Side-chain replacements in a nanobody against ribonuclease P protein

The target is the protein component of bacterial ribonuclease P.

Target sequence: MIHKENRLKKKEDFQKTYLKGKFFSLGQINIRFARNDKKVSRIGFVVGKNYSKKAVDRNRARRLLRASASELIERVLPGFDIVMGIRKPLPGKKTDKESISLALEKMLEKNKLLKK

Starting nanobody and first reference, numbered sequentially along the chain: EVQLVESGGRLVRTGGSLRLSCAASGRTFSIDYIGWFRQAPGKEREVVAAIFKILDSTWHADFVKGRFTISRDNAKNTVYLQMNSLKPEDTAVYYCAANVPRYGGPEGLYYWGQGTQVTVSS

A model of the two together, with the target as the first chain:
């Protein structure tokens, strides 16, 4: 579970993260992140029509992203807004929670967003 | 690759209106967001307004305070900036820019037009 204070909610905060943040991707998963001048990090999830035109599919993918992020949130350095996204998998690849969790962990580590 | 061509910049009087156009071509399906930026002499480039296709939303900077409106014509792959109640401080070169994420790599790509001059006279 990601607690309320660690949730990125306002449309404007998502837009700011896109406009000012850094982009990084691994496979079908991506993050955008920027400093937020707060005492906590906040995580938001974006699943667009480039993943699926069906809303039910996009909502399921959003739930998978959130579940994976919830396992990592206590290890995330404070002071960042992070937007996590996903696109349609390559042919022959599956979208599952384990692969999402591994990709997110690697990207957060590579970008020095994890506690030691 | 994305090509962007701006048009519509000209001299207008304070209080006037002007519409800028940004025609996009190439691999435009890949654009996460496209926006208008401006740069006045001696100042840094700043974002004015953006359309976030990925978020299905638009954004406008506070300093345009509802005077400017970004919009899109998907059939023409064109983004517009409607500028009303123009002030001398709106004088700048206006640029269209597109952010295209590069999946499988560490960075997204940014494509810029050549700019169009807007001059607002007293």
């Amino acid at each position: 579970m990601i607690h309320k204070e660690n949730r990125l909610k306002k449309k404007e905060d998502f837009q700011k993260t896109y406009l000012k943040g850094k982009f990084f991707s691994l496979g079908q998963i991506n993050i955008r992140f920027a400093r937020n001048d707060k005492k906590v990090s906040r995580i938001g999830f974006v699943v667009g029509k480039n993943y699926s035109k069906k809303a039910v599919d996009r909502n399921r993918a959003r739930r998978l992203l959130r579940a994976s992020a919830s396992e990592l949130i206590e290890r995330v350095l404070p002071g960042f807004d992070i937007v996590m996204g996903i696109r349609k998998p390559l042919p022959g690849k599956k979208t599952d929670k384990e692969s999402i969790s591994l990709a997110l962990e690697k990207m957060l580590e590579k970008n020095k967003l994890l506690k030691k | 690759e994305v090509q962007l061509v701006e048009s519509g910049g000209r001299l207008v009087r304070t209080g006037g209106s002007l519409r800028l156009s940004c025609a996009a071509s190439g691999r435009t399906f890949s654009i996460d967001y496209i926006g208008w930026f401006r740069q006045a002499p001696g100042k840094e480039r700043e974002v004015v307004a953006a359309i976030f296709k990925i978020l299905d939303s638009t954004w406008h900077a506070d300093f345009v305070k509802g005077r400017f409106t970004i919009s899109r014509d998907n059939a023409k792959n064109t983004v517009y900036l409607q500028m009303n109640s123009l002030k001398p401080e709106d004088t700048a070169v206006y640029y269209c820019a597109a952010n295209v994420p590069r999946y499988g790599g560490p960075e997204g790509l940014y494509y810029w037009g050549q700019g169009t001059q807007v001059t607002v006279s007293s």

The structures here are computed, and each outcome comes from comparing those predictions rather than from measurement.

If we swap in the L55R variant, does the binder hold onto the target any differently?

Result: Yes, it is predicted to lose much of its hold. In the reference, L55 in CDR2 nestles among the target's F14, Q15, Y18 and V46. With arginine there, the binder cannot be placed reliably. A long, charged side chain probably suits this largely nonpolar patch poorly.

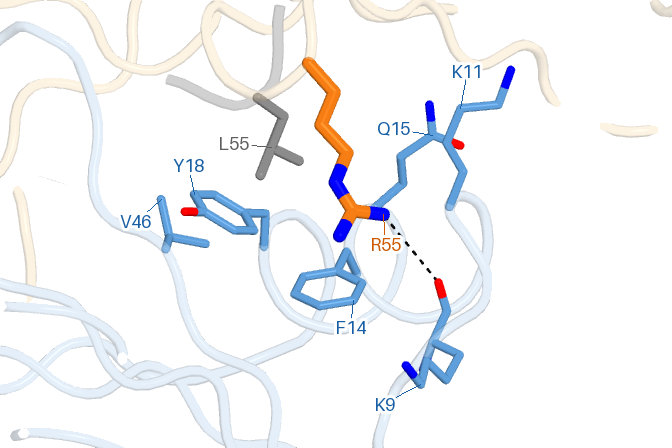
L55R near target F14, Q15, Y18 and V46, with the old side chain in gray, the new one in orange and target residues in blue. Dashes in these pictures mark polar contacts in a single prediction; only those that persist from model to model count as bonds in the text.

What is the expected binding outcome of N99R+L109E?

Result: Probably diminished binding. In CDR3, N99 hydrogen-bonds to target R32, whereas R99 bonds to the backbone of target Y18 and G21. Binder position 109 makes no consistent contact either way. Binder Y33 also loses its packing against target Y18. Bringing an arginine near the target's R32 may be unfavorable, though the two replacements cannot be judged separately.

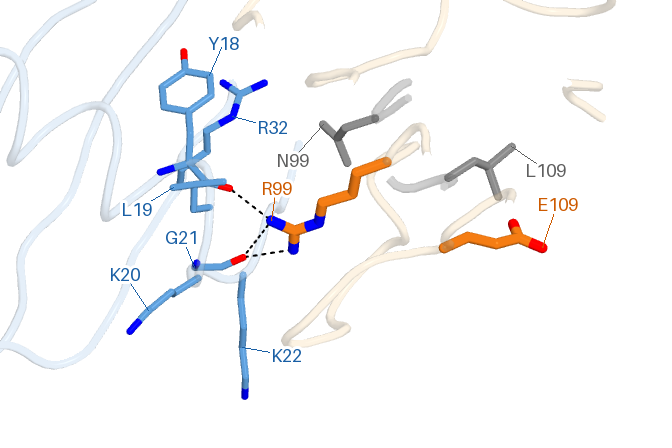
N99R+L109E, shown with target Y18, G21 and R32.

What's the verdict on F52Y+P101I?

Result: Unfavorable, with far weaker predicted binding. The reference sets F52 of CDR2 against target Q15, Y18 and L19, and P101 of CDR3 against target F23. The variant has no trustworthy bound arrangement, so contacts cannot show whether the added hydroxyl, the loss of proline or both are responsible.

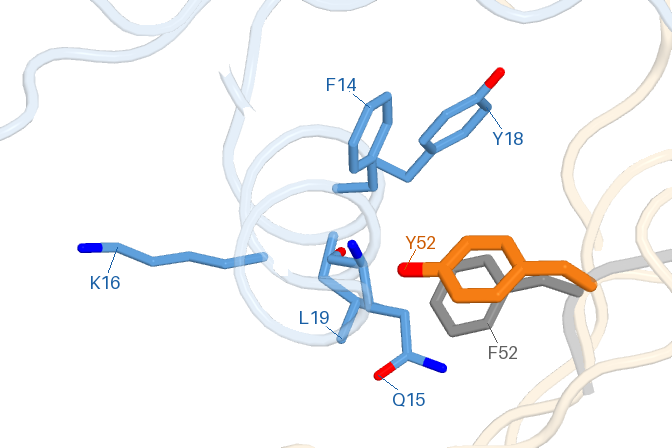
F52Y beside target Q15, Y18 and L19, with the variant laid onto the earlier design's pose.

Would the P101L variant outcompete the reference for the target?

Result: Plausibly not; they look evenly matched in the prediction. Leucine rests on target F23 as proline does, suggesting that either nonpolar side chain can cover this ring. Elsewhere, binder E107 gains a backbone hydrogen bond with that F23, while binder I54 trades target Y18 and V46 for N50. The reference keeps P101.

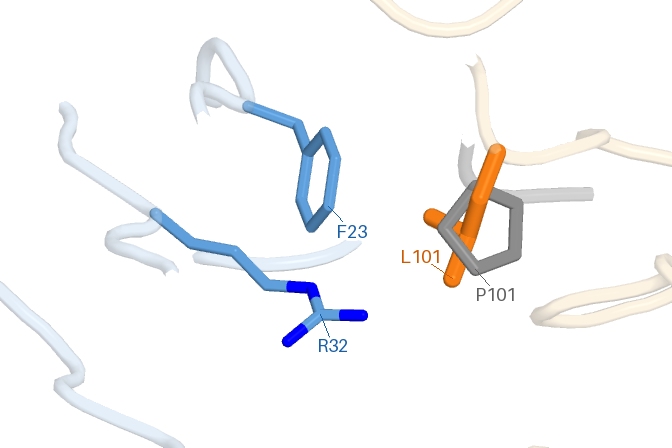
P101L with target F23 and R32.

Would ordering F52M+N99S give me a better binder than I have now?

Result: No, it is expected to be a far worse binder. M52 still meets target Q15 and L19 but misses Y18, and the shorter S99 only grazes target R32, without the hydrogen bond. Binder Y33 also comes off target Y18. Lost aromatic packing and the lost bond could both contribute.

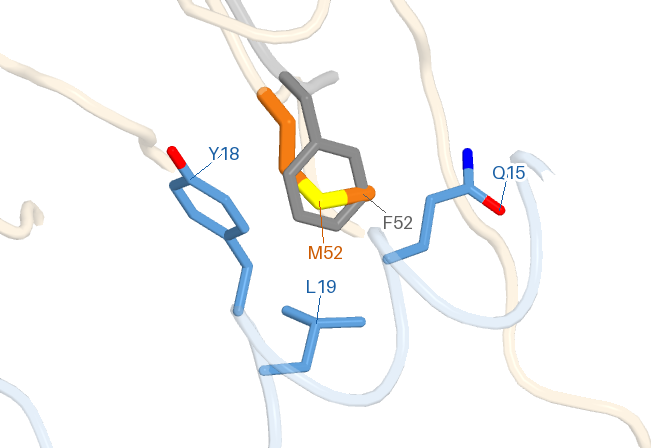
F52M with target Q15, Y18 and L19.

Would swapping the reference for the Y103T variant improve our hit against the target?

Result: No, it is predicted to be a lateral change. Y103 in CDR3 lies against target S25, N30 and R87, while the smaller threonine merely brushes S25 and R87. The ring's packing therefore seems dispensable in this setting, but with no gain, the reference stays as it is.

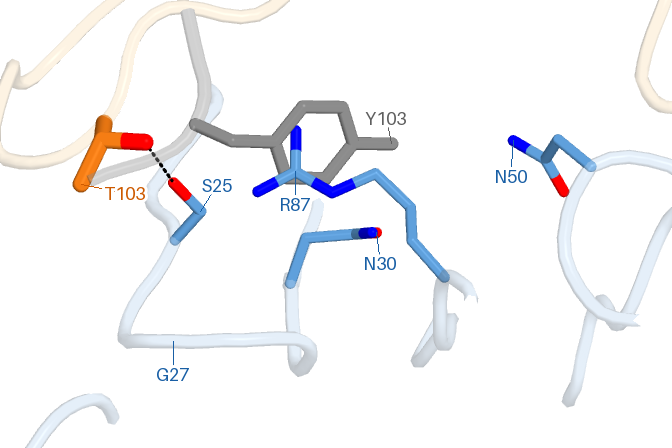
Y103T near target S25, N30 and R87.

If we swap in the Y33R variant, does the binder's hold change?

Result: Yes, its modelled hold weakens. Y33 in CDR1 leans on target Y18 and L19. Arginine exchanges that packing for a hydrogen bond to the Y18 backbone, and the bond between binder N99 and target R32 disappears. An aromatic ring probably covers this part of the helix better than a flexible, charged chain.

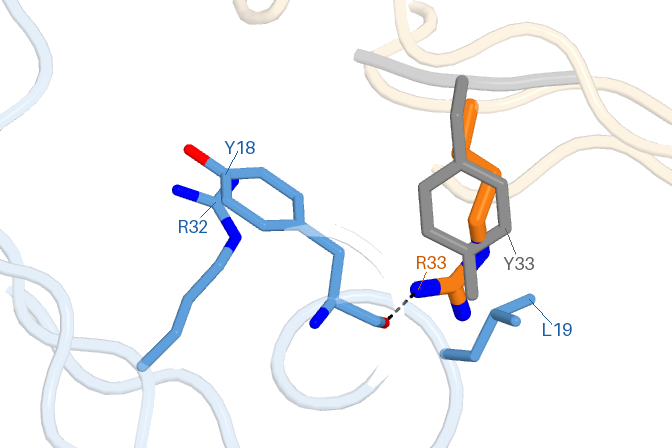
Y33R with target Y18, L19 and R32.

What is the expected binding outcome of F52S+N99W?

Result: Probably greatly diminished binding. No dependable complex emerges, so any explanation is tentative. Serine is likely too small to replace phenylalanine against target Q15, Y18 and L19, and tryptophan adds bulk where asparagine bonds to target R32. Either replacement could be costly.

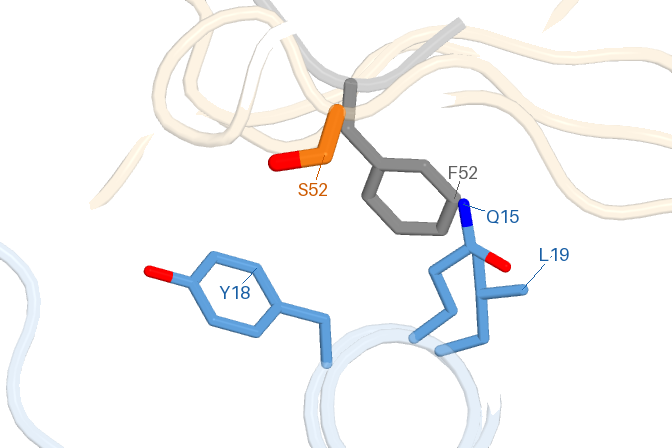
F52S beside target Q15, Y18 and L19.

What's the verdict on L55K?

Result: Unfavorable, with much weaker computed binding. Leucine's contacts with target F14, Q15, Y18 and V46 vanish, and lysine finds no lasting partner. Together with L55R, this suggests that the patch accommodates a compact hydrocarbon far more readily than a long, positively charged side chain.

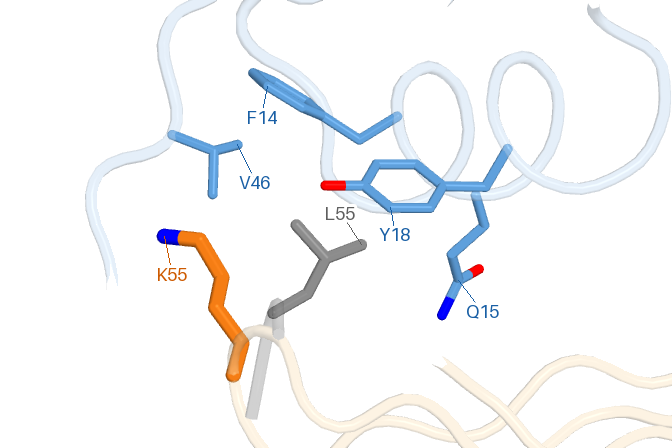
L55K with target F14, Q15, Y18 and V46.

Would the D56E variant outcompete the reference for the target?

Result: Yes, the prediction suggests it would, and it becomes the new reference. D56 in CDR2 has no regular contact with the target, while glutamate, one carbon longer, just reaches target K49. Attraction between opposite charges may help, although so light a contact is an incomplete explanation. Binder I54 also shifts from target Y18 to N50, binder Y103 leaves target N30, and binder D62 comes near the similarly charged target E12.

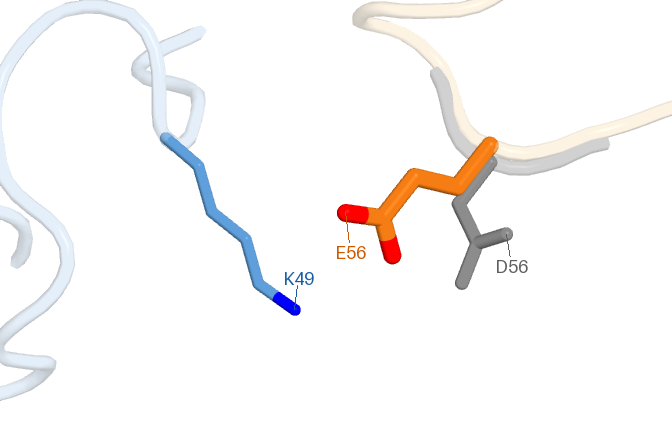
D56E with target K49.

Would ordering L55T on top of D56E give me a better binder than I have now?

Result: No, a far worse binder is predicted, with no convincing placement on the target. Threonine is uncharged, so charge alone cannot explain this position's sensitivity. Being shorter, more polar and branched nearer the backbone, it probably cannot reproduce leucine's fit among target F14, Q15, Y18 and V46.

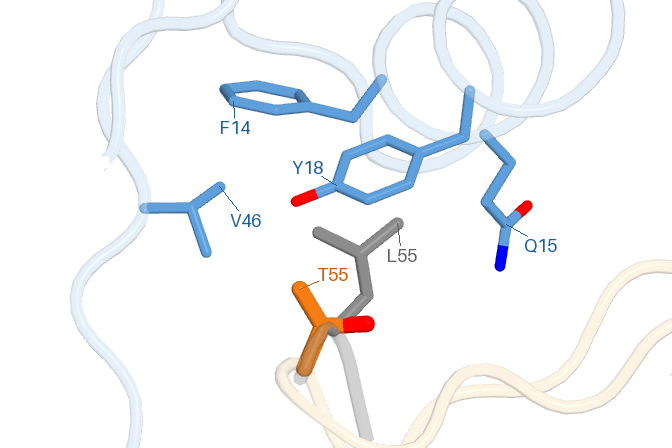
L55T near target F14, Q15, Y18 and V46.

Would swapping the reference for the Y103F variant improve our hit?

Result: No, it is a predicted setback. In the current reference, Y103 sits against target F23 and R87, whereas phenylalanine only skims target S25. Because threonine is tolerated in the starting design, a hydroxyl may matter more here than a ring, though those two comparisons use different references.

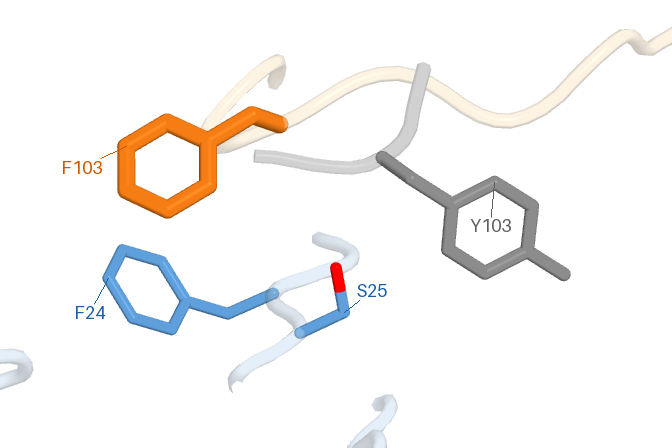
Y103F near target F24 and S25, with the old binder laid onto the new pose.

If we swap in the D32W+P106M variant, does the binder hold on any differently?

Result: Yes, its predicted hold is far weaker. In CDR1, tryptophan lies against target Y18, F23 and N30 but gives up aspartate's salt bridge with target R32. In CDR3, proline's packing against target F24 gives way to methionine's glancing contact with F23 and F24. The new aromatic surface apparently fails to compensate, though neither replacement is tested alone.

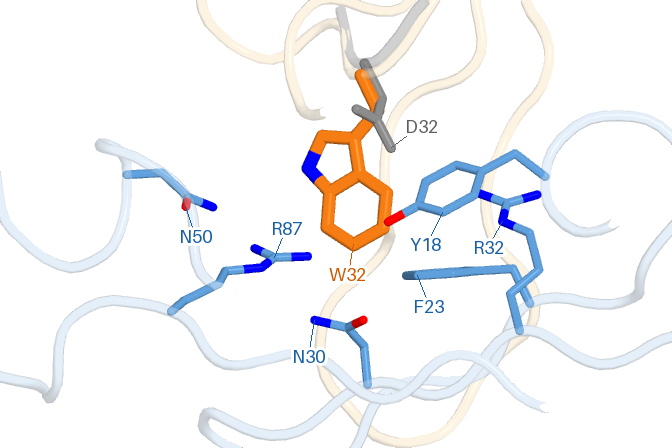
D32W among target Y18, F23, N30 and R32.

What is the expected binding outcome of F52M+Y103S?

Result: Probably sharply diminished binding. M52 again keeps target Q15 and L19 but loses Y18. S103 hydrogen-bonds to the backbone of target G27 in place of tyrosine's packing against F23 and R87. Both variants containing F52M fare far worse, which hints that the ring at binder position 52 matters, but each carries a second replacement.

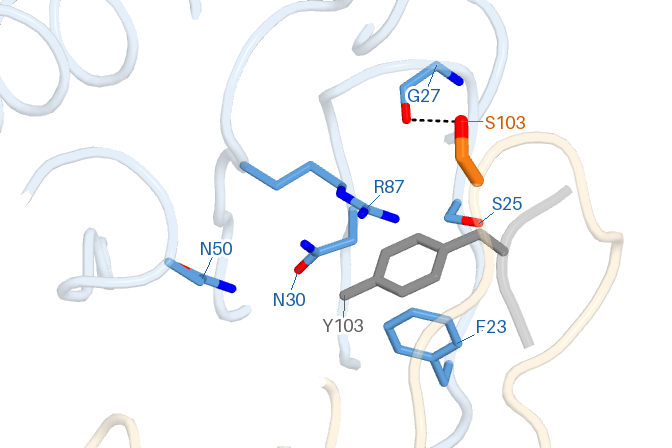
Y103S with target F23, G27 and R87.

What's the verdict on L55Y+N99Q?

Result: Unfavorable, with far weaker modelled binding. Y55 meets target K11 and F14, abandoning leucine's contacts with Q15, Y18 and V46. Q99 preserves the hydrogen bond to target R32. A poor fit of the bulky tyrosine is the likelier cause, although a cost from glutamine cannot be excluded.

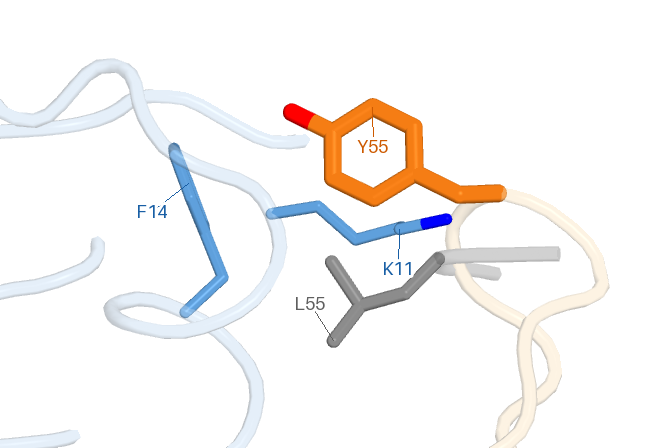
L55Y beside target K11 and F14, with the old binder laid onto the new pose.

Would the Y33F+G108A variant outcompete the reference for the target?

Result: Yes, it is predicted to, and both replacements are carried forward. F33 retains the packing against target Y18 and L19, while losing the hydrogen bond that the reference's Y33 makes to the Y18 backbone. In CDR3, alanine's methyl group turns glycine's faint contact with target F23 into packing. That added contact may help, but the gain can only be assigned to the pair.

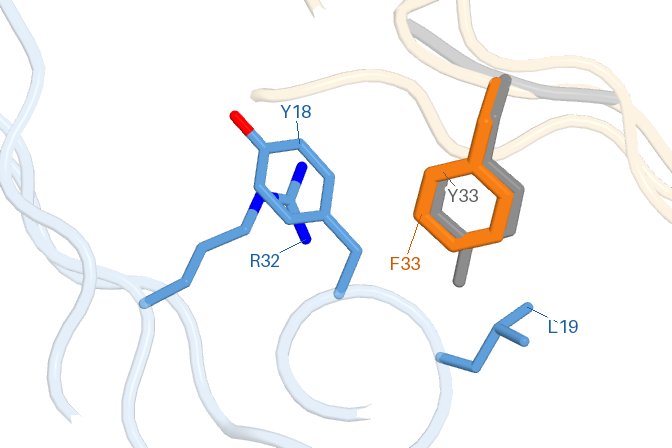
Y33F with target Y18, L19 and R32.

The best design overall is D56E+Y33F+G108A. Its interface is modelled with confidence, and its predicted binding is far better than that of the starting nanobody.

Final sequence: EVQLVESGGRLVRTGGSLRLSCAASGRTFSIDFIGWFRQAPGKEREVVAAIFKILESTWHADFVKGRFTISRDNAKNTVYLQMNSLKPEDTAVYYCAANVPRYGGPEALYYWGQGTQVTVSS

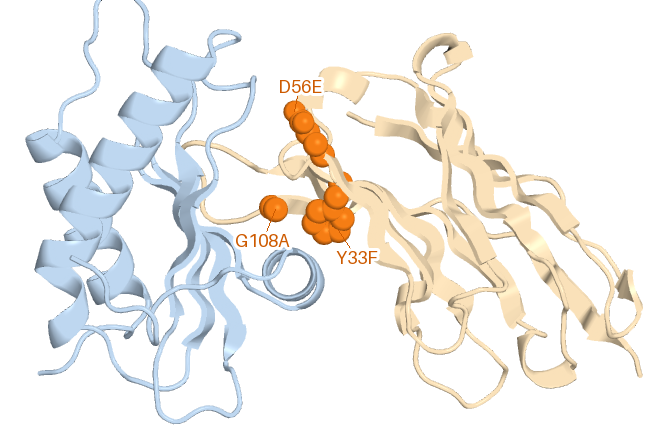
The whole final complex, with the target in pale blue, the binder in pale orange and the side chains that differ from the start as orange spheres.

The predictions favor a binder that covers the target helix around F14, Q15, Y18 and L19 with well-fitting nonpolar side chains. Leucine at binder position 55 has the clearest support, since arginine, lysine and threonine each fare far worse on their own. Aromatic rings appear preferable at binder positions 33 and 52, although the evidence for F52 comes entirely from paired replacements. Binder W59 adds packing here, and S57 and T58 hydrogen-bond to target Q15, but these three positions are untested.

Around that patch, the favored design pairs target R32 with an acid at binder position 32 and an amide at 99, and places a glutamate at 56 within reach of target K49. Target F23 is covered by binder P101, Y103 and A108. In the starting design, leucine at 101 or threonine at 103 serves about equally well.

The predictions argue against positive charge at binder positions 33 and 55, a small polar residue at 55, and phenylalanine at 103. Less directly, they discourage a bulky ring at 55, removing the ring at 52, and giving up the polar contacts with target R32, even in exchange for new contacts elsewhere.